A helical leucine lay at the heart of the site on the target, ribosome maturation factor RimP from Saprospiraceae. The binder was a nanobody (VHH), numbered here sequentially along its chain.

Target sequence: MYTEEIHNLLTIKFLEESFQDCFLVGIEQHGKTISVFLDSDTVISFDRCKAISRFLENEFDQNNWFGTDYILEVSSAGIDRPLTFPRQFIKNIGRGLSVQLNDSQEFNGTLISADQEQLTLSWEEIRKEKNKKIKEIHETKIPYSSIKEAKIIVKI

Starting nanobody: QVQLVESGGGLVQAGGSLRLSCAASGSTLNKYAVGWYRQAPGKQREVVATSLKGVRPKYADSVKGRFTISRDNDKNTVDLQMNNLKPEDTADYYCRALLHIPGYPDLDYWGQGTQVTVSS

Predicted structure:
Amino acid sequence: MYTEEIHNLLTIKFLEESFQDCFLVGIEQHGKTISVFLDSDTVISFDRCKAISRFLENEFDQNNWFGTDYILEVSSAGIDRPLTFPRQFIKNIGRGLSVQLNDSQEFNGTLISADQEQLTLSWEEIRKEKNKKIKEIHETKIPYSSIKEAKIIVKI
Amino acid sequence: QVQLVESGGGLVQAGGSLRLSCAASGSTLNKYAVGWYRQAPGKQREVVATSLKGVRPKYADSVKGRFTISRDNDKNTVDLQMNNLKPEDTADYYCRALLHIPGYPDLDYWGQGTQVTVSS
């Protein structure tokens, strides 16, 4: 598995102006298939994934790392994949997020901030008191280390 | 924090040579991807050469065979040797150092630039 070498190749590719907002999410190998998952600070297009795939294939072949019988898949992480890394959370500030903690607590809310160590969710609750509706806004800070799984949700 | 200072620019006649140097302080460049970029008046900035340990240097098609990027870890510099210069090489030249950490914001530093003018 040439994970570090693929990372280095992508770092060089991301120096190009057209790819400067791209980042690596993960590399997996299952049998003959090498899967490279990318994201970007904006939208990662099919054309950009295709260009990166052609670049990597050329390097794989020149270095003969996987022989001639491999399948390379370069794709975006997609909206329905779990978010794992700080840059993914930072990209999605303003989106709805479902977060499950390692202790099984679950939070659903709007992602209002994210940094290298933690995110902040905000949500509204309506509480009834003496036949009046009271709208309360809650916030919580969640360290990434406490997160078991986080996903984008369409409606909060 | 990394600081980058470019040097070696100037006026040169077509067919001539210049050597640009990117000197770093604040941290070593040995783990950074380093790129030389140029921006001609009215044009988008483009990468012309890149260097990273363990990766073959990459060059823009317009400069292949004429430009050579090299590292000197002892001096903490990355140089761009420019040979057989052409008027279309006239631009501001910038050094960039990038450390890409998967899933994290890049550590990304730029120099202030050095001007290269190639007269016919």
């Amino acid at each position: 598995m040439y994970t570090e070498e693929i990372h280095n190749l992508l770092t060089i590719k991301f120096l190009e102006e057209s790819f400067q907002d791209c980042f690596l999410v993960g590399i997996e190998q299952h049998g003959k298939t090498i899967s490279v998952f990318l994201d970007s600070d904006t939208v990662i297009s099919f054309d950009r994934c295709k260009a990166i795939s052609r670049f990597l294939e050329n390097e794989f072949d020149q270095n003969n790392w996987f022989g001639t019988d491999y399948i390379l898949e370069v794709s975006s992480a997609g909206i329905d994949r779990p978010l794992t890394f700080p840059r993914q959370f930072i990209k999605n500030i303003g989106r709805g997020l479902s977060v499950q903690l390692n202790d099984s607590q679950e939070f659903n809310g709007t992602l209002i901030s994210a940094d290298q160590e933690q995110l902040t969710l905000s949500w509204e609750e309506i509480r009834k008191e003496k036949n009046k509706k009271i709208k309360e806004i809650h916030e919580t800070k969640i360290p990434y280390s406490s997160i078991k799984e986080a996903k984008i949700i369409v409606k909060i | 924090q990394v600081q980058l200072v470019e040097s070696g620019g100037g006026l040169v006649q077509a067919g001539g040579s210049l050597r640009l140097s990117c000197a770093a302080s604040g941290s070593t460049l040995n783990k950074y991807a380093v790129g030389w970029y140029r921006q001609a008046p009215g044009k988008q900035r483009e990468v012309v050469a890149t260097s990273l340990k363990g990766v073959r240097p990459k060059y823009a098609d317009s400069v292949k065979g004429r430009f050579t990027i090299s590292r000197d870890n002892d001096k903490n510099t990355v140089d761009l040797q420019m040979n057989n210069l052409k008027p279309e090489d006239t631009a501001d030249y910038y050094c960039r150092a990038l450390l890409h950490i998967p899933g994290y914001p890049d550590l990304d530093y730029w120099g202030q630039g050095t001007q290269v003018t190639v007269s016919s």

All structures and binding outcomes below were computed, not measured.

That leucine, target L15, was surrounded by binder A33, T50, R96 and L98, while framework Y37 hydrogen-bonded to its backbone. CDR2 covered target I12 and paired with E59, and CDR3 stretched from target H7 to R87. Each mutant was built on and compared with the incumbent, the best design so far.

## Mutant 1: V34P/L52F

V34P/L52F was inferior by the score. In CDR1, V34 had grazed target L15, and in CDR2, L52 had rested on target N8, T11 and I12. The mutant could not be placed reliably. Proline may have disturbed the fold, or phenylalanine crowded the helix.

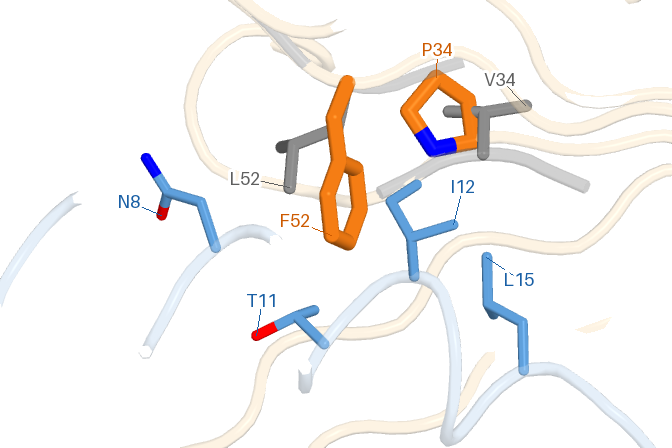
V34P/L52F overlaid on the earlier pose, with old side chains gray, new ones orange and target N8, T11, I12 and L15 blue. Here and below, any dashes link polar atoms that lie close in one sampled model; some don't hold up in repeat predictions, and the text doesn't count them.

## Mutant 2: P102I

Predicted affinity was higher with P102I, which entered the incumbent. This CDR3 position kept its contacts with target H7 and L24 and added F85, suggesting that isoleucine filled the hydrophobic patch more fully.

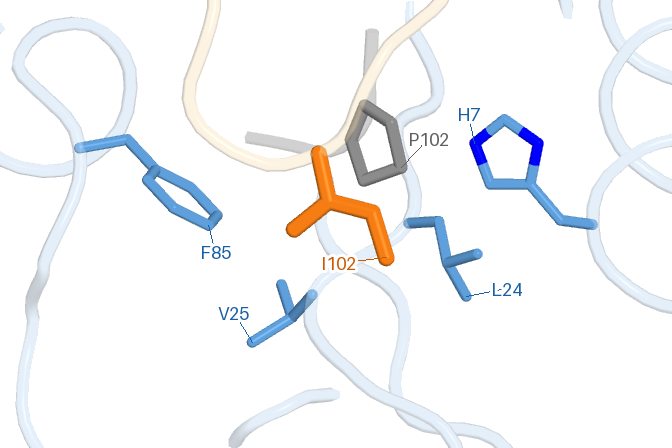
P102I with target H7, L24, V25 and F85.

## Mutant 3: P105D

P105D was expected to reduce affinity and was set aside. In the incumbent's CDR3, P105 had no persistent target contact. Aspartate hydrogen-bonded to target Q116, and binder R96 gained a bond to the target L15 backbone. These gains did not explain the decline.

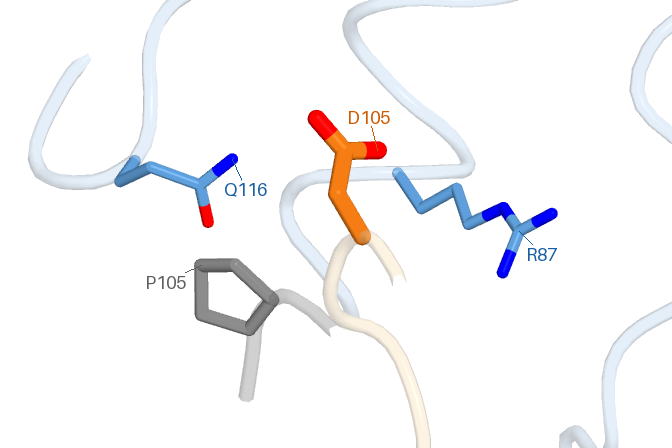
P105D with target R87 and Q116.

## Mutant 4: T50E

With T50E, predicted affinity was far lower. T50 in CDR2 had lain against target I12 and L15, and no dependable pose emerged after the edit. A longer, charged side chain probably suited this nonpolar surface poorly.

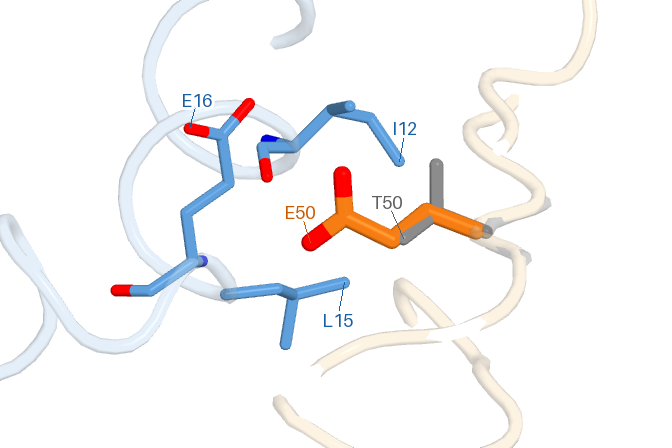
T50E overlaid on the earlier pose, with target I12, L15 and E16.

## Mutant 5: L98W

L98W was far inferior by the score. This CDR3 position still touched target L15, and binder K53 gained a backbone hydrogen bond to target N8. However, binder Y37 lost its bond to target L15, and binder V47 and T50 lost target E16 and I12, respectively. The bulky indole may have pushed them away.

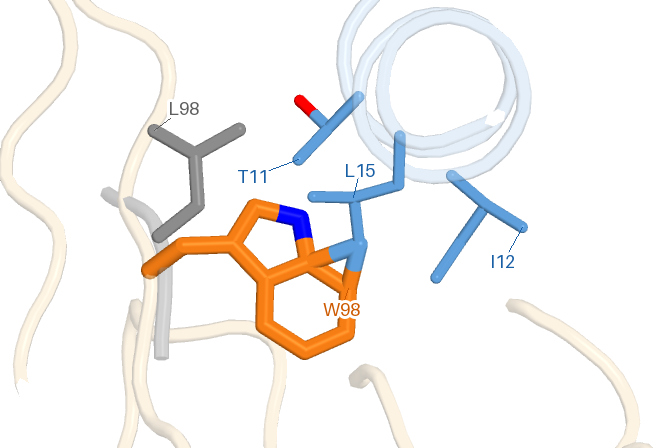
L98W with target T11, I12 and L15.

## Mutant 6: D106S

D106S was expected to reduce affinity sharply. D106 in CDR3 had formed a salt bridge with target R87, which neutral serine could not reproduce. The mutant's placement was uncertain, consistent with that charge pair anchoring the loop.

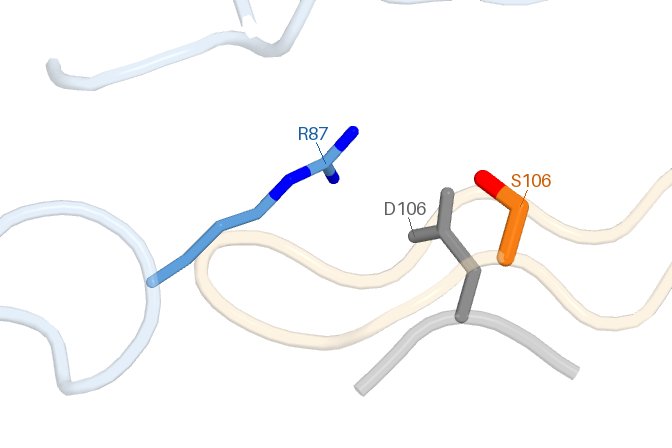
D106S with target R87.

## Mutant 7: H100Q/Y104V

H100Q/Y104V, both in CDR3, was superior by the score and became the incumbent. Q100 kept the backbone hydrogen bond to target H7, gave up packing against F14 and F23, and bonded to the target backbone at C22 instead of L24. V104 brushed target F85, where tyrosine had lacked a stable contact, and binder L98 gained target T11. Neither edit could be credited alone.

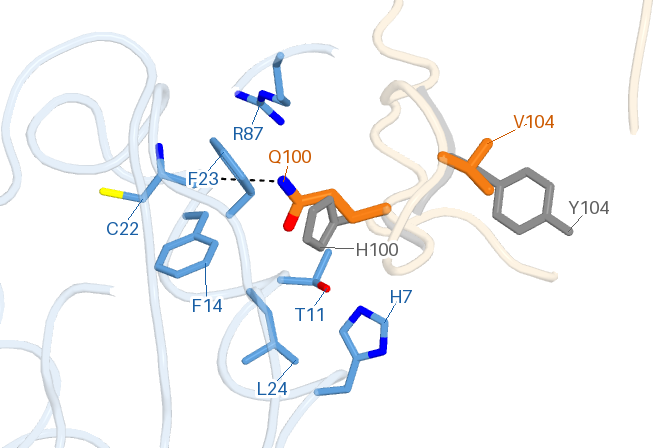
H100Q/Y104V with target H7, F14, C22, F23, L24 and R87.

## Mutant 8: P105D

On this incumbent, P105D gave higher predicted affinity and was retained. Proline had only leaned on target Q116. Aspartate hydrogen-bonded to target Q116 and the R87 backbone, and packed against P86 and R87. Because the same edit had been inferior earlier, H100Q/Y104V may have repositioned the loop to allow these contacts.

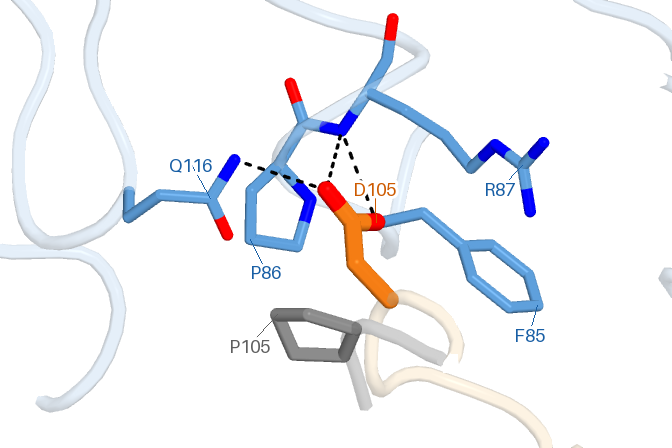
P105D with target F85, P86, R87 and Q116.

## Mutant 9: R96F/L98V

Predicted affinity was much lower for R96F/L98V. Both CDR3 residues had contacted target L15, with L98 also reaching T11. The mutant had no trustworthy pose, possibly because a rigid ring and a shorter branch enclosed target L15 poorly.

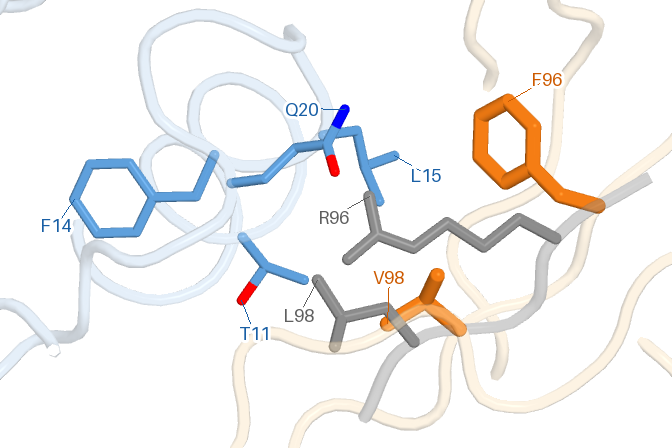
R96F/L98V overlaid on the earlier pose, with target T11, F14, L15 and Q20.

## Mutant 10: L52H/I102M

By the score, L52H/I102M was inferior. H52 kept target N8 and I12, adding T11 and a hydrogen bond to N8. M102 kept target L24 but exchanged F85 for H7 and V25. Binder A33, K53 and V55 also gained contacts. Losing target F85 or burying a polar ring may have outweighed these additions.

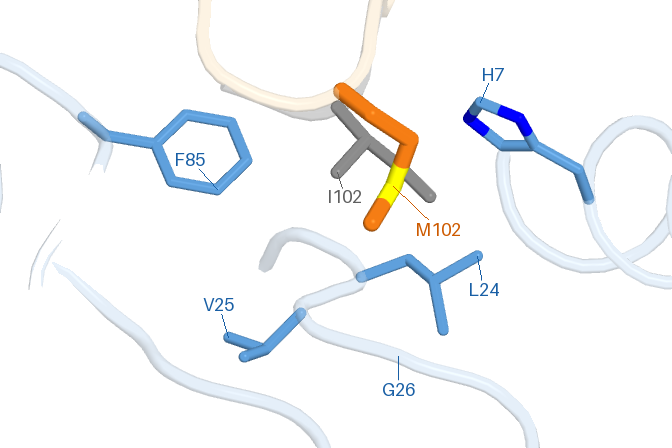
I102M with target H7, L24, V25, G26 and F85.

## Mutant 11: S51A/G103E

S51A/G103E was expected to reduce affinity greatly. S51 in CDR2 had skimmed target I12, and G103 in CDR3 had lightly touched target T84, F85 and P86. No reliable complex was obtained. The loop may have needed glycine's flexibility, although the lost serine hydroxyl could also have mattered.

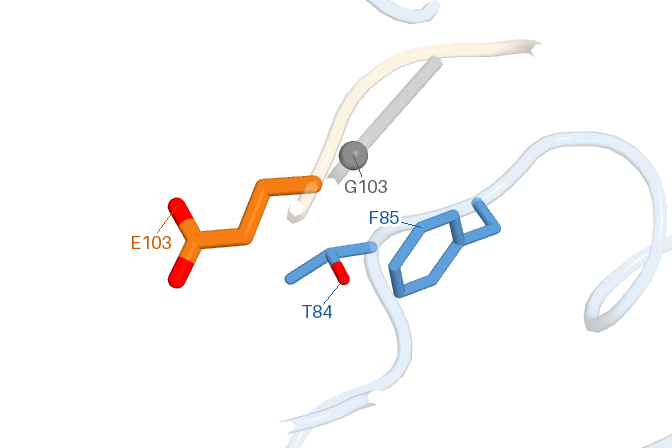
G103E with target T84 and F85.

## Mutant 12: L52I

L52I gave far lower predicted affinity. Isoleucine retained target N8 and I12 and added T11, but binder V55 shifted from target I12 to L9. Binder K58 lost target F55, and binder D105 lost its bond to target Q116. Branching nearer the backbone may have tilted the whole interface.

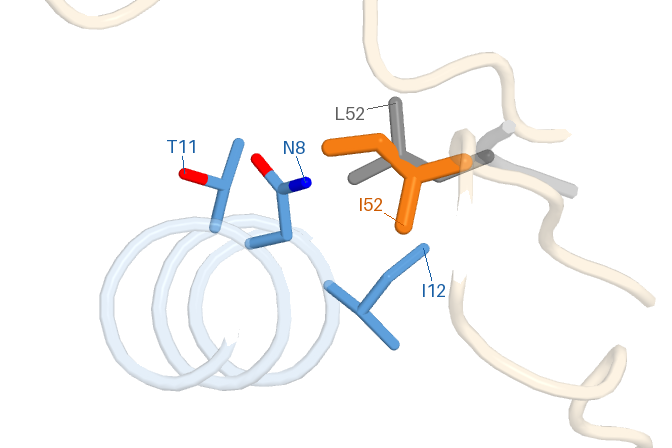
L52I with target N8, T11 and I12.

## Mutant 13: I102T/D105F

I102T/D105F proved far inferior by the score. The smaller, polar T102 kept target F85 but lost L24. F105 lay against target P86, R87, I90 and Q116 without aspartate's hydrogen bonds, and binder K58 lost target I12 and F55. The ring's added packing apparently did not offset these losses.

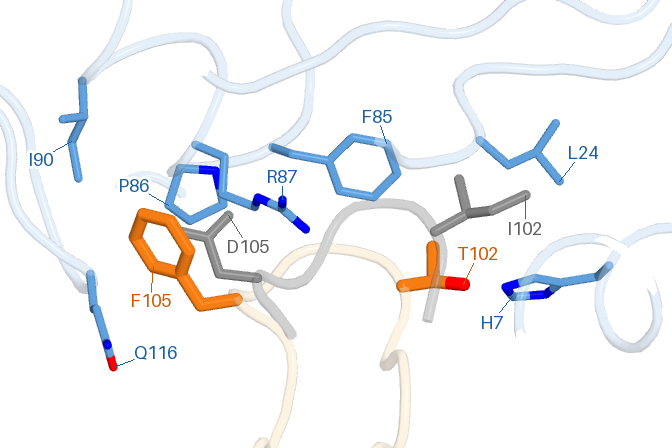
I102T/D105F with target L24, F85, P86, R87, I90 and Q116.

## Mutant 14: L98N/D105E

For L98N/D105E, predicted affinity was much lower. N98 held target L15 but lost T11, while E105 gave up aspartate's contacts and merely grazed target F85. Binder K58 lost target F55, and binder Q100 its bond to target C22. Asparagine may have been too polar, or glutamate too long.

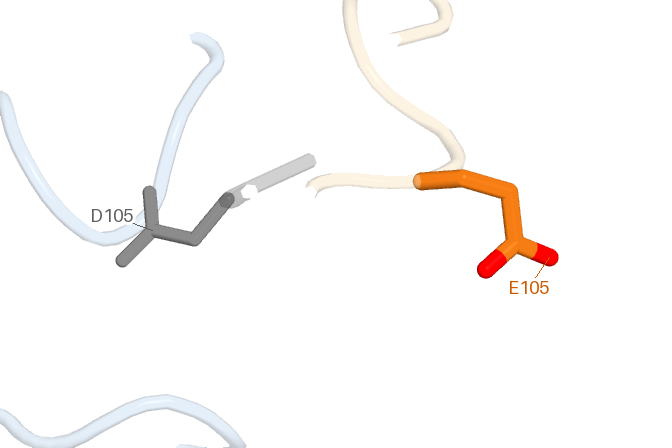
D105E with the old binder overlaid on the new pose and no target residue near enough to draw.

## Mutant 15: I102E/G103N

I102E/G103N was expected to reduce affinity. E102 lost target L24 and scarcely reached F85, although N103 hydrogen-bonded to target T84 and binder Q100 to target T11. Placing a charge at the hydrophobic patch plausibly cost more than those bonds returned.

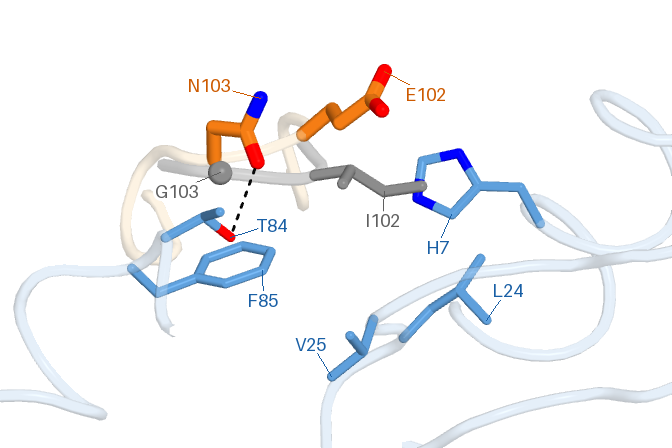
I102E/G103N with target H7, L24, V25, T84 and F85.

## Mutant 16: R96M

By the score, R96M was far inferior. R96 had packed against target L15, and the mutant found no convincing pose. That contact alone did not explain the result, since methionine can also pack against leucine.

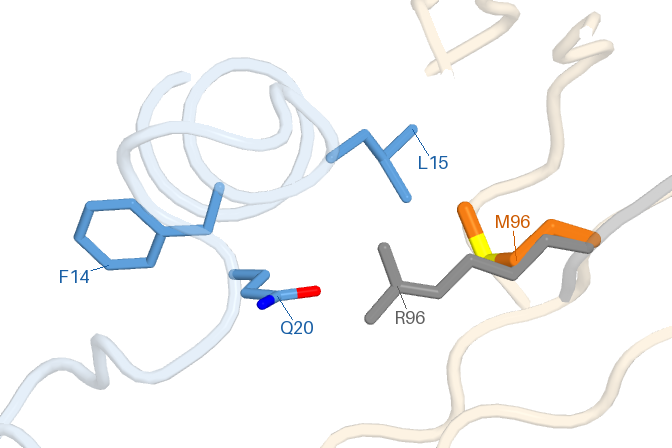
R96M overlaid on the earlier pose, with target F14, L15 and Q20.

## Mutant 17: L99R/D108N

L99R/D108N was expected to enhance affinity and was adopted. Neither CDR3 position contacted the target consistently before or after, so any benefit was presumably indirect, perhaps through loop shape or charge.

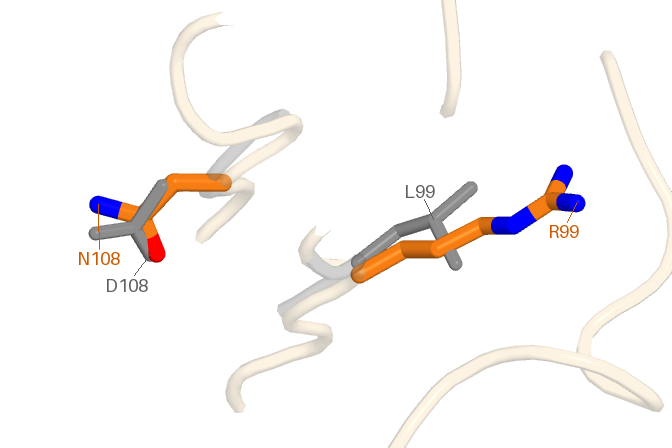
L99R/D108N, with no target residue near enough to draw.

## The final design and what the predictions favored

The best design carried L99R/H100Q/P102I/Y104V/P105D/D108N. It was far superior to the start by the score, and its interface was modelled with confidence.

Final nanobody: QVQLVESGGGLVQAGGSLRLSCAASGSTLNKYAVGWYRQAPGKQREVVATSLKGVRPKYADSVKGRFTISRDNDKNTVDLQMNNLKPEDTADYYCRALRQIIGVDDLNYWGQGTQVTVSS

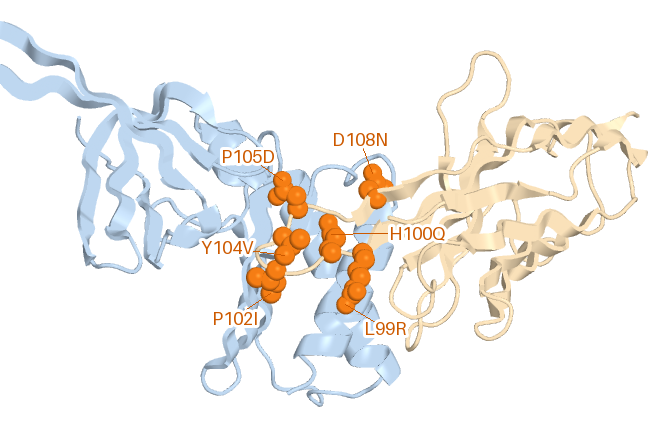
The final complex, with the target pale blue, the binder pale orange and side chains that differ from the start as orange spheres.

The predictions favored a close, largely nonpolar fit around target I12 and L15, supplied by binder T50, L52, R96 and L98, with Y37 bonding to the target backbone. Binder R56 and K58 flanked this patch with salt bridges to target E59, though neither was varied.

In CDR3, they favored hydrophobic isoleucine at 102 against target L24, V25 and F85, and aspartate at 106 opposite target R87. Aspartate at 105, bonding to target R87 and Q116, helped only once binder Q100 and V104 were present. Binder R99 and N108 were favored as a pair.

The single edits to avoid were negative charge at 50, isoleucine's branching at 52, methionine at 96, a large aromatic at 98 and loss of charge at 106. Paired edits argued less firmly against polar residues at 102 and against replacing binder G103 or D105. Extra contacts often accompanied lower predicted affinity, particularly when existing ones were lost.